# Design review: a nanobody against a Paracoccaceae STAS domain-containing protein

The target is the STAS domain-containing protein from Paracoccaceae, shown here as the chain that was modelled: MPLSCWNERGTGELPSDHLFHGGRMTTLALAPRLDLMHAEHACTEIRACAGQDLVLDAGRVTHLGALGLQILLAAARSWRDAGLALTISPRSTAFDDALVLFGLPLAALQSEGVA

The starting nanobody, numbered like the target in plain sequence order: EVQLLESGGGLVQAGDSLRLSCAASGRTDSLYVAGWFRQAPGKEREFVAAINLLDGNTYYADSVKGRFTISRDNAKNTVYLQMNSLKPEDTAIYYCAASPVKYEGGGFRPSDMKYWGQGTQVTVSS

Backbone model:
């Protein structure tokens, strides 16, 4: 089933008036489990950081399944469309193992932004 | 989705100590920072102390350095503020705050915090 959070008005089109915290880098901690029960909360938290460069701290992630990956892929697409940087660092072993399992390169989940 | 409950405030005399507690409940497993702000009558809410919940680094306002210590007990989802050598100017409502987001390159602002407790009064008489 598609995730309703990313399909609700917030698909890459979040308001720009949240934008800058005076040039500060924003880091959001991902929850340890990114499964069905936690995926929509994670989506909501990521969307709330839209309009700025963002670092996702995945160091505490213990479980990353298909739903969590869908959220991260959608986030990367949204940041890329906005020309903003999205970086996932640090990452847990469980996070990296999930990427290998699903055959995804880390770059698919990130955005370099425009210089 | 995160509830913060402060305790430990009260009336003390200058030079005394107090320890504030902040118990967190709900979806606490993604919290990145937790800390304390205070607001004296007629003044803006100001930063007191914070702790990064991942790496344990602590941060203090200049006015409390050396007197206040922030600490945490992860098993209890609780953050503490040990306040020593209290002064009348420490009189304020003390608020616990927490956020899943950290901002690098600046201080801690009230607008940076997502969750807030209701506050606990600390009064220091001369």
């Amino acid at each position: 089933m598609p995730l309703s959070c990313w399909n609700e008005r917030g698909t890459g089109e979040l308001p720009s008036d949240h934008l800058f915290h005076g040039g500060r880098m924003t880091t959001l901690a991902l929850a340890p489990r990114l499964d069905l029960m936690h995926a929509e909360h994670a989506c909501t938290e990521i969307r709330a950081c839209a309009g700025q460069d963002l670092v996702l701290d995945a160091g505490r992630v213990t479980h990353l399944g298909a739903l969590g990956l869908q959220i991260l892929l959608a986030a990367a697409r949204s940041w890329r469309d906005a020309g903003l940087a999205l970086t996932i660092s640090p990452r847990s072993t469980a996070f990296d193992d999930a990427l290998v399992l699903f055959g995804l390169p880390l770059a698919a989940l990130q955005s370099e932004g425009v210089a | 989705e995160v509830q913060l409950l402060e305790s430990g405030g009260g009336l003390v005399q200058a030079g005394d100590s107090l320890r504030l507690s902040c118990a967190a409940s709900g979806r606490t497993d993604s919290l990145y920072v937790a800390g304390w702000f205070r607001q004296a009558p007629g003044k803006e809410r100001e930063f007191v102390a914070a702790i990064n919940l991942l790496d344990g680094n602590t941060y203090y306002a200049d006015s409390v350095k050396g007197r206040f210590t922030i600490s945490r007990d992860n098993a209890k989802n609780t953050v503490y503020l040990q306040m020593n050598s209290l002064k009348p100017e420490d009189t304020a409502i003390y608020y616990c705050a927490a956020s899943p987001v950290k901002y690098e390159g600046g201080g801690f602002r009230p607008s940076d915090m997502k969750y807030w407790g209701q506050g606990t009064q600390v009064t220091v008489s001369s």

The structures and every effect on binding described below come from computation, not from an experiment.

## 1. Phenylalanine in place of Tyr32, glutamine in place of Val101

For phenylalanine in place of Tyr32 together with glutamine in place of Val101, the predicted consequence for complex formation was a loss, so the working design, at this point the starting nanobody, was kept. Tyr32 is in the binder's first loop (CDR1) and Val101 in its third (CDR3). The first substitution removed a hydroxyl while keeping the aromatic ring; the second exchanged a greasy side chain for a polar one. Neither the old nor the new complex was placed reliably enough to assign contacts, so the loss cannot be traced to either residue.

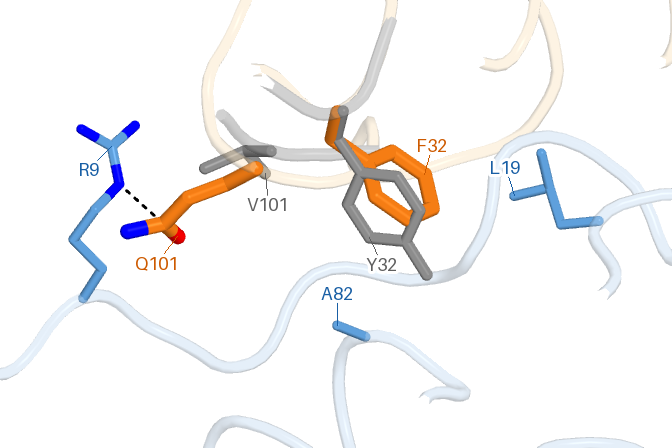
Phenylalanine in place of Tyr32 and glutamine in place of Val101, with target residues Arg9, Leu19 and Ala82; old side chains are gray, new ones orange and the target's blue. In every panel, a dashed line is a polar contact in that particular model; the text goes by what most predictions agree on, which may be fewer bonds.

## 2. Aspartate in place of Gly105, tyrosine in place of Arg109

Binding-wise, the variant with aspartate in place of Gly105 and tyrosine in place of Arg109 was predicted to be impaired, and it was dropped. Both positions are in CDR3. One substitution put a negative charge where there had been no side chain, and the other traded a positive charge for an aromatic ring. With no dependable placement on the target before or after, the contacts do not say which change mattered.

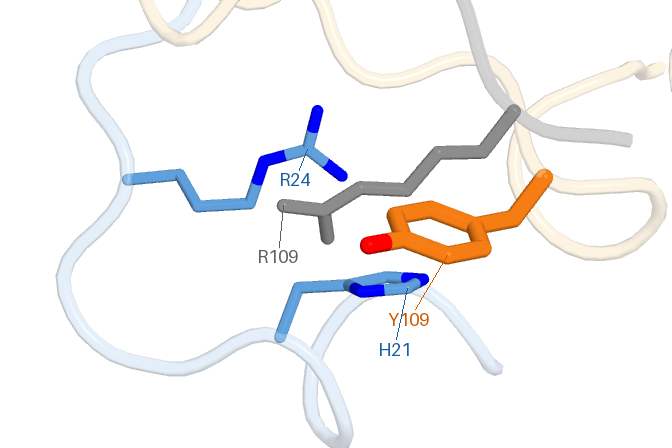
Tyrosine in place of Arg109, with target residues His21 and Arg24.

## 3. Glutamine in place of Ser30, asparagine in place of Tyr32

The variant with glutamine in place of Ser30 and asparagine in place of Tyr32 was predicted to bind the target less tightly than the working design, which stayed as it was. These CDR1 substitutions lengthened a small polar side chain and replaced an aromatic one with a short amide. Their contacts could not be read with confidence in either model, and the result does not separate them.

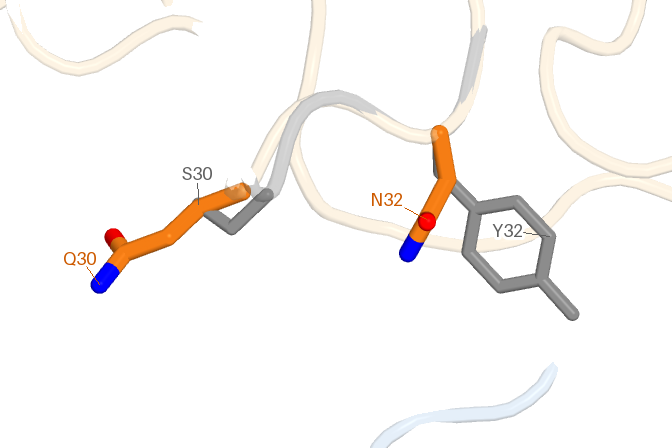
Asparagine in place of Tyr32 and glutamine in place of Ser30, with no target residue close enough to be drawn.

## 4. Tryptophan in place of Tyr32, valine in place of Leu54

Versus the working design, tryptophan in place of Tyr32 combined with valine in place of Leu54 was predicted to bind worse, and was not carried forward. The CDR1 substitution enlarged an aromatic side chain and removed its hydroxyl; the one in the second loop (CDR2) shortened a hydrophobic side chain. The interface remained too uncertain to show whether bulk at 32, lost reach at 54 or both lay behind the drop.

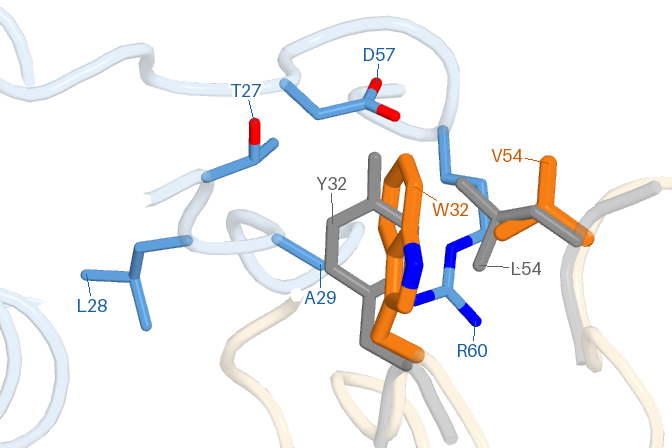
Tryptophan in place of Tyr32 and valine in place of Leu54, with target residues Thr27, Leu28, Ala29, Asp57 and Arg60.

## 5. Valine in place of Pro100, glutamine in place of Arg109

The modelled complex suggested that valine in place of Pro100 with glutamine in place of Arg109 loosened binding to the target, and the working design was retained. In CDR3, the first substitution gave up proline's rigid ring for a more flexible backbone, while the second removed a positive charge but left a polar side chain. No trustworthy contacts were available for either residue, so the cause stays open.

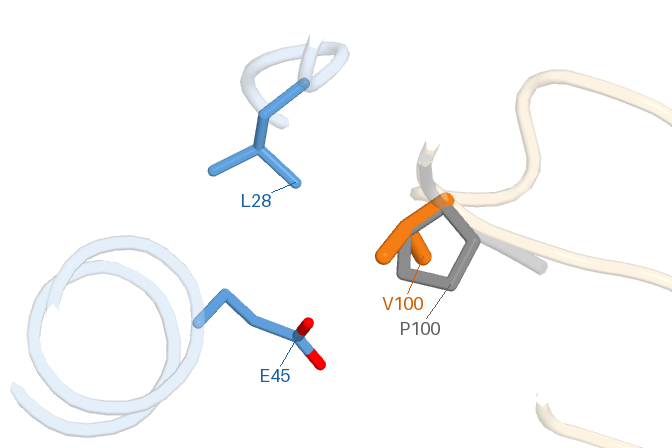
Valine in place of Pro100, with target residues Leu28 and Glu45.

## 6. Lysine in place of Arg109

The variant with lysine in place of Arg109 was set against the working design, and its predicted binding was found to be indistinguishable. It was not adopted. This single CDR3 substitution kept the positive charge and much of the length, while losing arginine's broad, flat end group. The retained charge may be why little changed, though no reliable contact was available to test that idea.

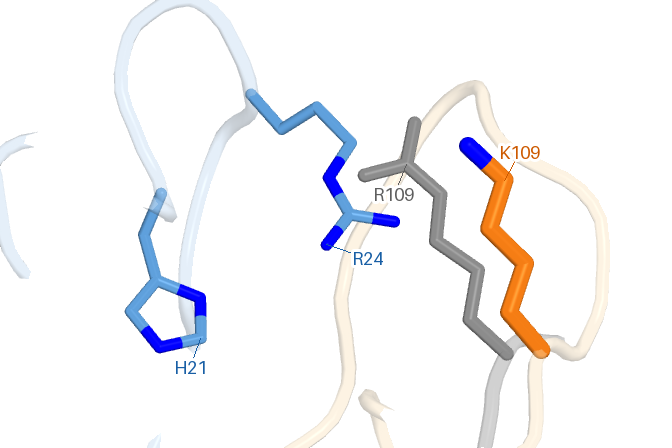
Lysine in place of Arg109, with target residues His21 and Arg24.

## 7. Asparagine in place of Asp112

Asparagine in place of Asp112 had a predicted consequence for complex formation that was a loss, and the substitution was discarded. Asparagine is nearly the same size as aspartate but carries no charge, and nothing else was altered. The missing negative charge in CDR3 is therefore the likeliest reason, although the models did not reliably show what Asp112 was facing.

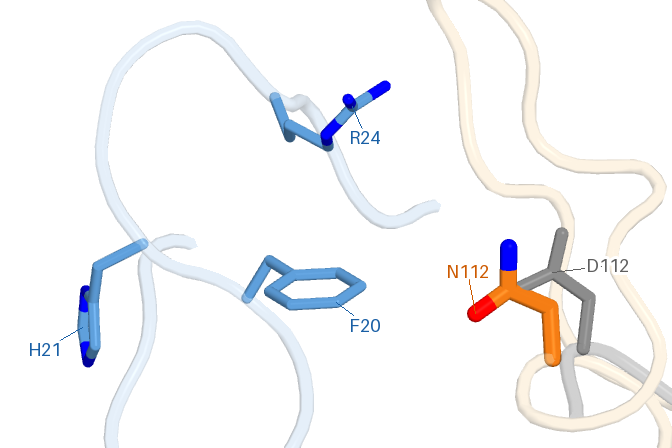
Asparagine in place of Asp112, with target residues Phe20, His21 and Arg24.

## 8. Histidine in place of Tyr103

Binding-wise, the variant with histidine in place of Tyr103 was predicted to be improved, and it became the working design. The contacts of Tyr103, in CDR3, had not been resolved. His103 was placed with confidence, lying against the target's Arg24 and Thr26 and hydrogen bonding to both. A smaller, polar ring plausibly suits this polar patch better than tyrosine's larger one, but without a dependable earlier pose the comparison is incomplete.

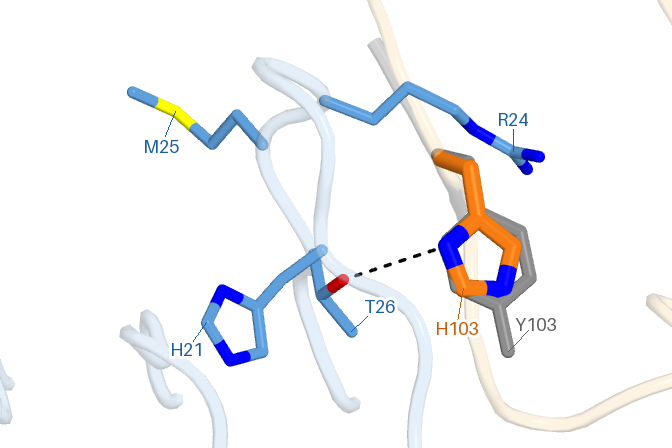
Histidine in place of Tyr103, with target residues His21, Arg24, Met25 and Thr26.

## 9. Valine in place of Arg27

The variant with valine in place of Arg27 was predicted to bind the target far less tightly than the working design, and it was rejected. Arg27, in CDR1, had rested against His41 on a target helix. With valine, the complex no longer had a reliable placement. Valine is short and uncharged, so it probably could not replace arginine's long, polar reach to His41.

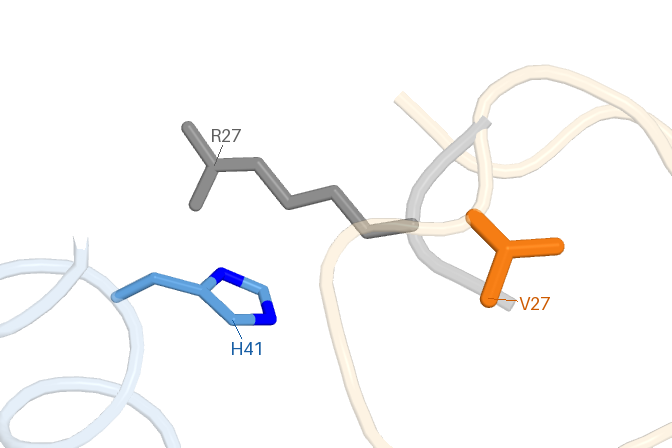
Valine in place of Arg27, with target residue His41.

## 10. Methionine in place of Leu54

Versus the working design, methionine in place of Leu54 was predicted to bind better, and it was carried forward. Both side chains, in CDR2, touched the target's Arg60, so the listed contact was the same before and after. Methionine is longer and more flexible, which may have let it cover the arginine's carbon chain more fully.

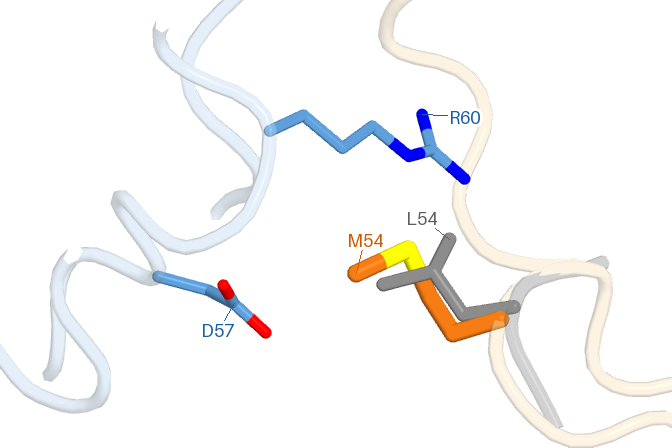
Methionine in place of Leu54, with target residues Asp57 and Arg60.

## 11. Tryptophan in place of Lys102, aspartate in place of Glu104

The modelled complex suggested that tryptophan in place of Lys102 with aspartate in place of Glu104 tightened binding to the target, and the pair was adopted. Position 102 kept its backbone-to-backbone hydrogen bond with Thr27, and position 104 kept both its own with Met25 and its contact with that residue. Nearby, Val101 lost its touch on Leu28. One substitution replaced a positive charge with a large aromatic ring, the other shortened an acid, but the contacts do not explain the gain or divide it between them.

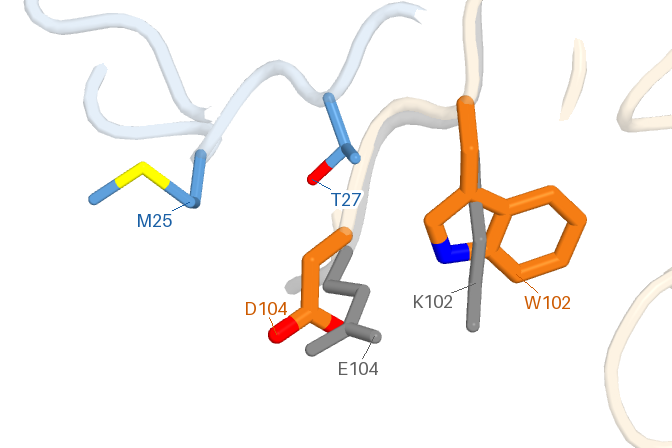
Tryptophan in place of Lys102 and aspartate in place of Glu104, with target residues Met25 and Thr27.

## 12. Valine in place of Ser30, leucine in place of Met54

The variant with valine in place of Ser30 and leucine in place of Met54 was set against the working design, and its predicted binding was found to be far inferior. Neither substitution was kept. Position 30 still touched Ala31, and position 54 still touched Arg60. Valine did exchange a small hydroxyl for a branched hydrophobic side chain, but the unchanged contacts leave so large a drop unexplained.

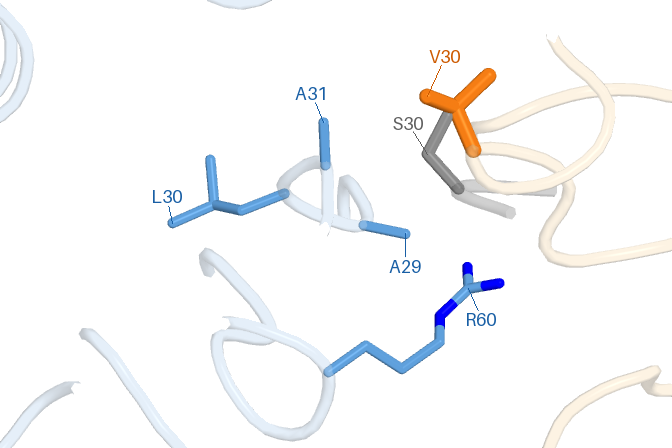
Valine in place of Ser30, with target residues Ala29, Leu30, Ala31 and Arg60.

## 13. Tryptophan in place of Ser30, glutamine in place of Arg109

For tryptophan in place of Ser30 together with glutamine in place of Arg109, the predicted consequence for complex formation was a large loss, and the working design stood. Ser30 had touched only Ala31; Trp30 spread over Leu30, Ala31, Leu34, His41 and Ala42, and the binder's Tyr32 gained contact with Leu28. Arg109 had sat against Arg24, a pairing of like charges, while Gln109 held no steady contact. More contact and less repulsion should have helped on paper, so the contacts do not account for the result.

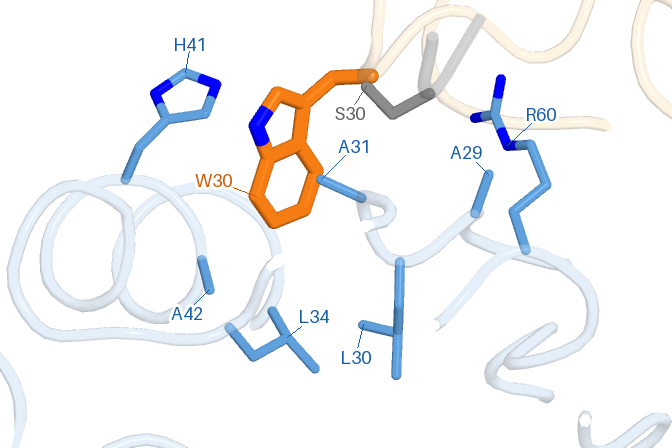
Tryptophan in place of Ser30, with target residues Ala29, Leu30, Ala31, Leu34, His41, Ala42 and Arg60.

## 14. Tyrosine in place of Gly107, phenylalanine in place of Met113

Binding-wise, the variant with tyrosine in place of Gly107 and phenylalanine in place of Met113 was predicted to be improved, and it became the working design. Gly107 had offered Arg24 only a backbone hydrogen bond. Tyr107 kept that bond and added a side-chain hydrogen bond and direct contact with the same arginine. Asp104 also gained a side-chain hydrogen bond to the backbone of Met25. Position 113 had no steady target contact in either form. The added grip on Arg24 probably contributed, though the two substitutions were never separated.

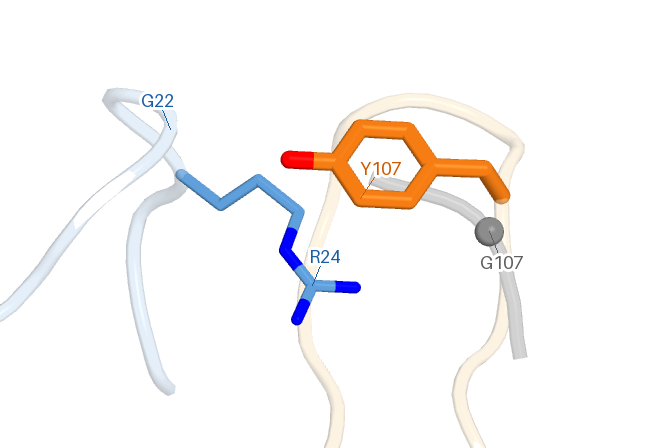
Tyrosine in place of Gly107, with target residues Gly22 and Arg24.

## 15. Glutamine in place of Asp112

The variant with glutamine in place of Asp112 was predicted to bind the target far less tightly than the working design, and it was not kept. Asp112 had formed a salt bridge with Arg24; Gln112 had no steady contact. Around it, His103 lost its contact with Arg24, Tyr107 lost its backbone hydrogen bond there, and Arg109 was no longer close. The loss of negative charge opposite a positive arginine is the probable cause.

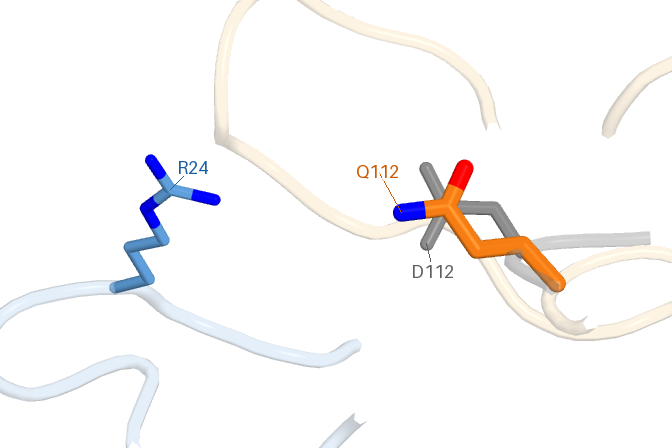
Glutamine in place of Asp112, with target residue Arg24.

## 16. Alanine in place of Tyr32, leucine in place of Met54

Versus the working design, alanine in place of Tyr32 with leucine in place of Met54 was predicted to bind better, and both were carried forward. Tyr32 had touched Thr27, Ala29 and Asp57 and hydrogen bonded to Asp57; Ala32 kept only a faint contact with Ala29. Position 54 shifted from Arg60 to Asp57. Elsewhere, Leu53 gained a backbone hydrogen bond to Arg60, and Trp102 came to rest against Thr27. These gains may have outweighed what Tyr32 gave up, but the contributions cannot be divided.

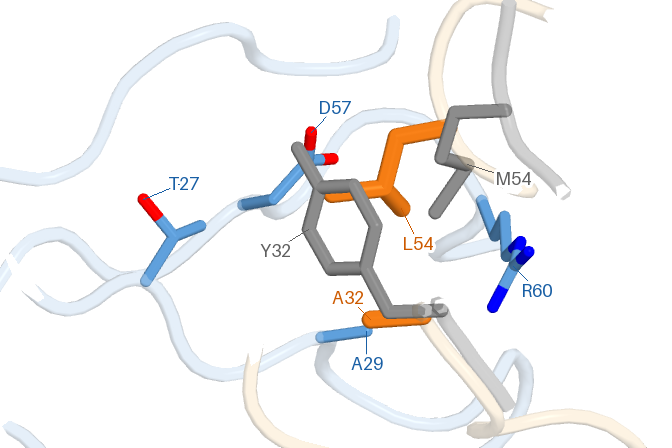
Leucine in place of Met54 and alanine in place of Tyr32, with target residues Thr27, Ala29, Asp57 and Arg60.

## The overall best

The variant from the sixteenth trial was the best of the series, predicted to bind far better than the starting nanobody, with a confidently placed interface: EVQLLESGGGLVQAGDSLRLSCAASGRTDSLAVAGWFRQAPGKEREFVAAINLLDGNTYYADSVKGRFTISRDNAKNTVYLQMNSLKPEDTAIYYCAASPVWHDGGYFRPSDFKYWGQGTQVTVSS

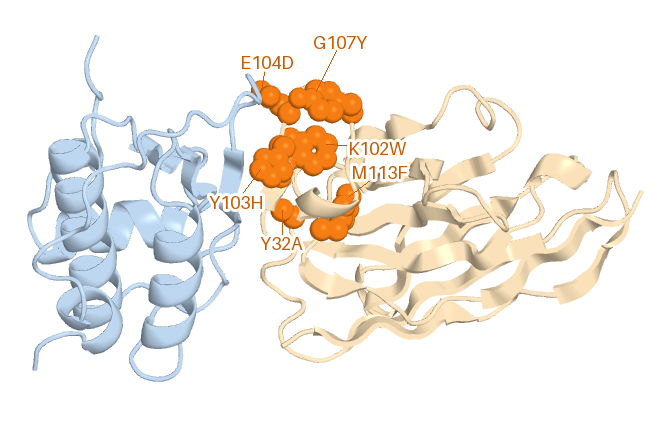
The whole final complex, with the target in pale blue, the binder in pale orange and the side chains that differ from the start as orange spheres.

## What this target wants from a binder

The predictions favor a CDR3 built around Arg24. Position 112 needs a negative charge: both neutral replacements, each tried alone, lost. His103 and Tyr107 add polar, aromatic contact nearby, although tyrosine arrived with a second substitution. At 109, lysine matched arginine, while every neutral replacement fell short, always alongside another change. A positive charge there seems worth keeping, despite its closeness to Arg24.

CDR3 also lines up with the target through backbone hydrogen bonds, from Pro100 to Ala29, Trp102 to Thr27 and Asp104 to Met25. Substitutions here should leave that pairing intact.

In CDR1, Arg27 should keep its long, polar reach to His41. Ser30 is best left small and polar; glutamine, valine and tryptophan all lost there, though never alone. At 32, alanine was part of a gain, whereas phenylalanine, asparagine and tryptophan were parts of losses, so size alone is not a safe guide.

Position 54 suits a medium-sized hydrophobic side chain. Methionine beat leucine when tested alone, yet leucine returned in the best design beside Ala32, so the choice appears to depend on its neighbors. Lys114, which forms a salt bridge with Glu45, was never varied and is sensibly left in place.

What to avoid, on these predictions, is neutralizing Asp112, shortening Arg27, or adding bulk at Ser30 simply because it creates more contact.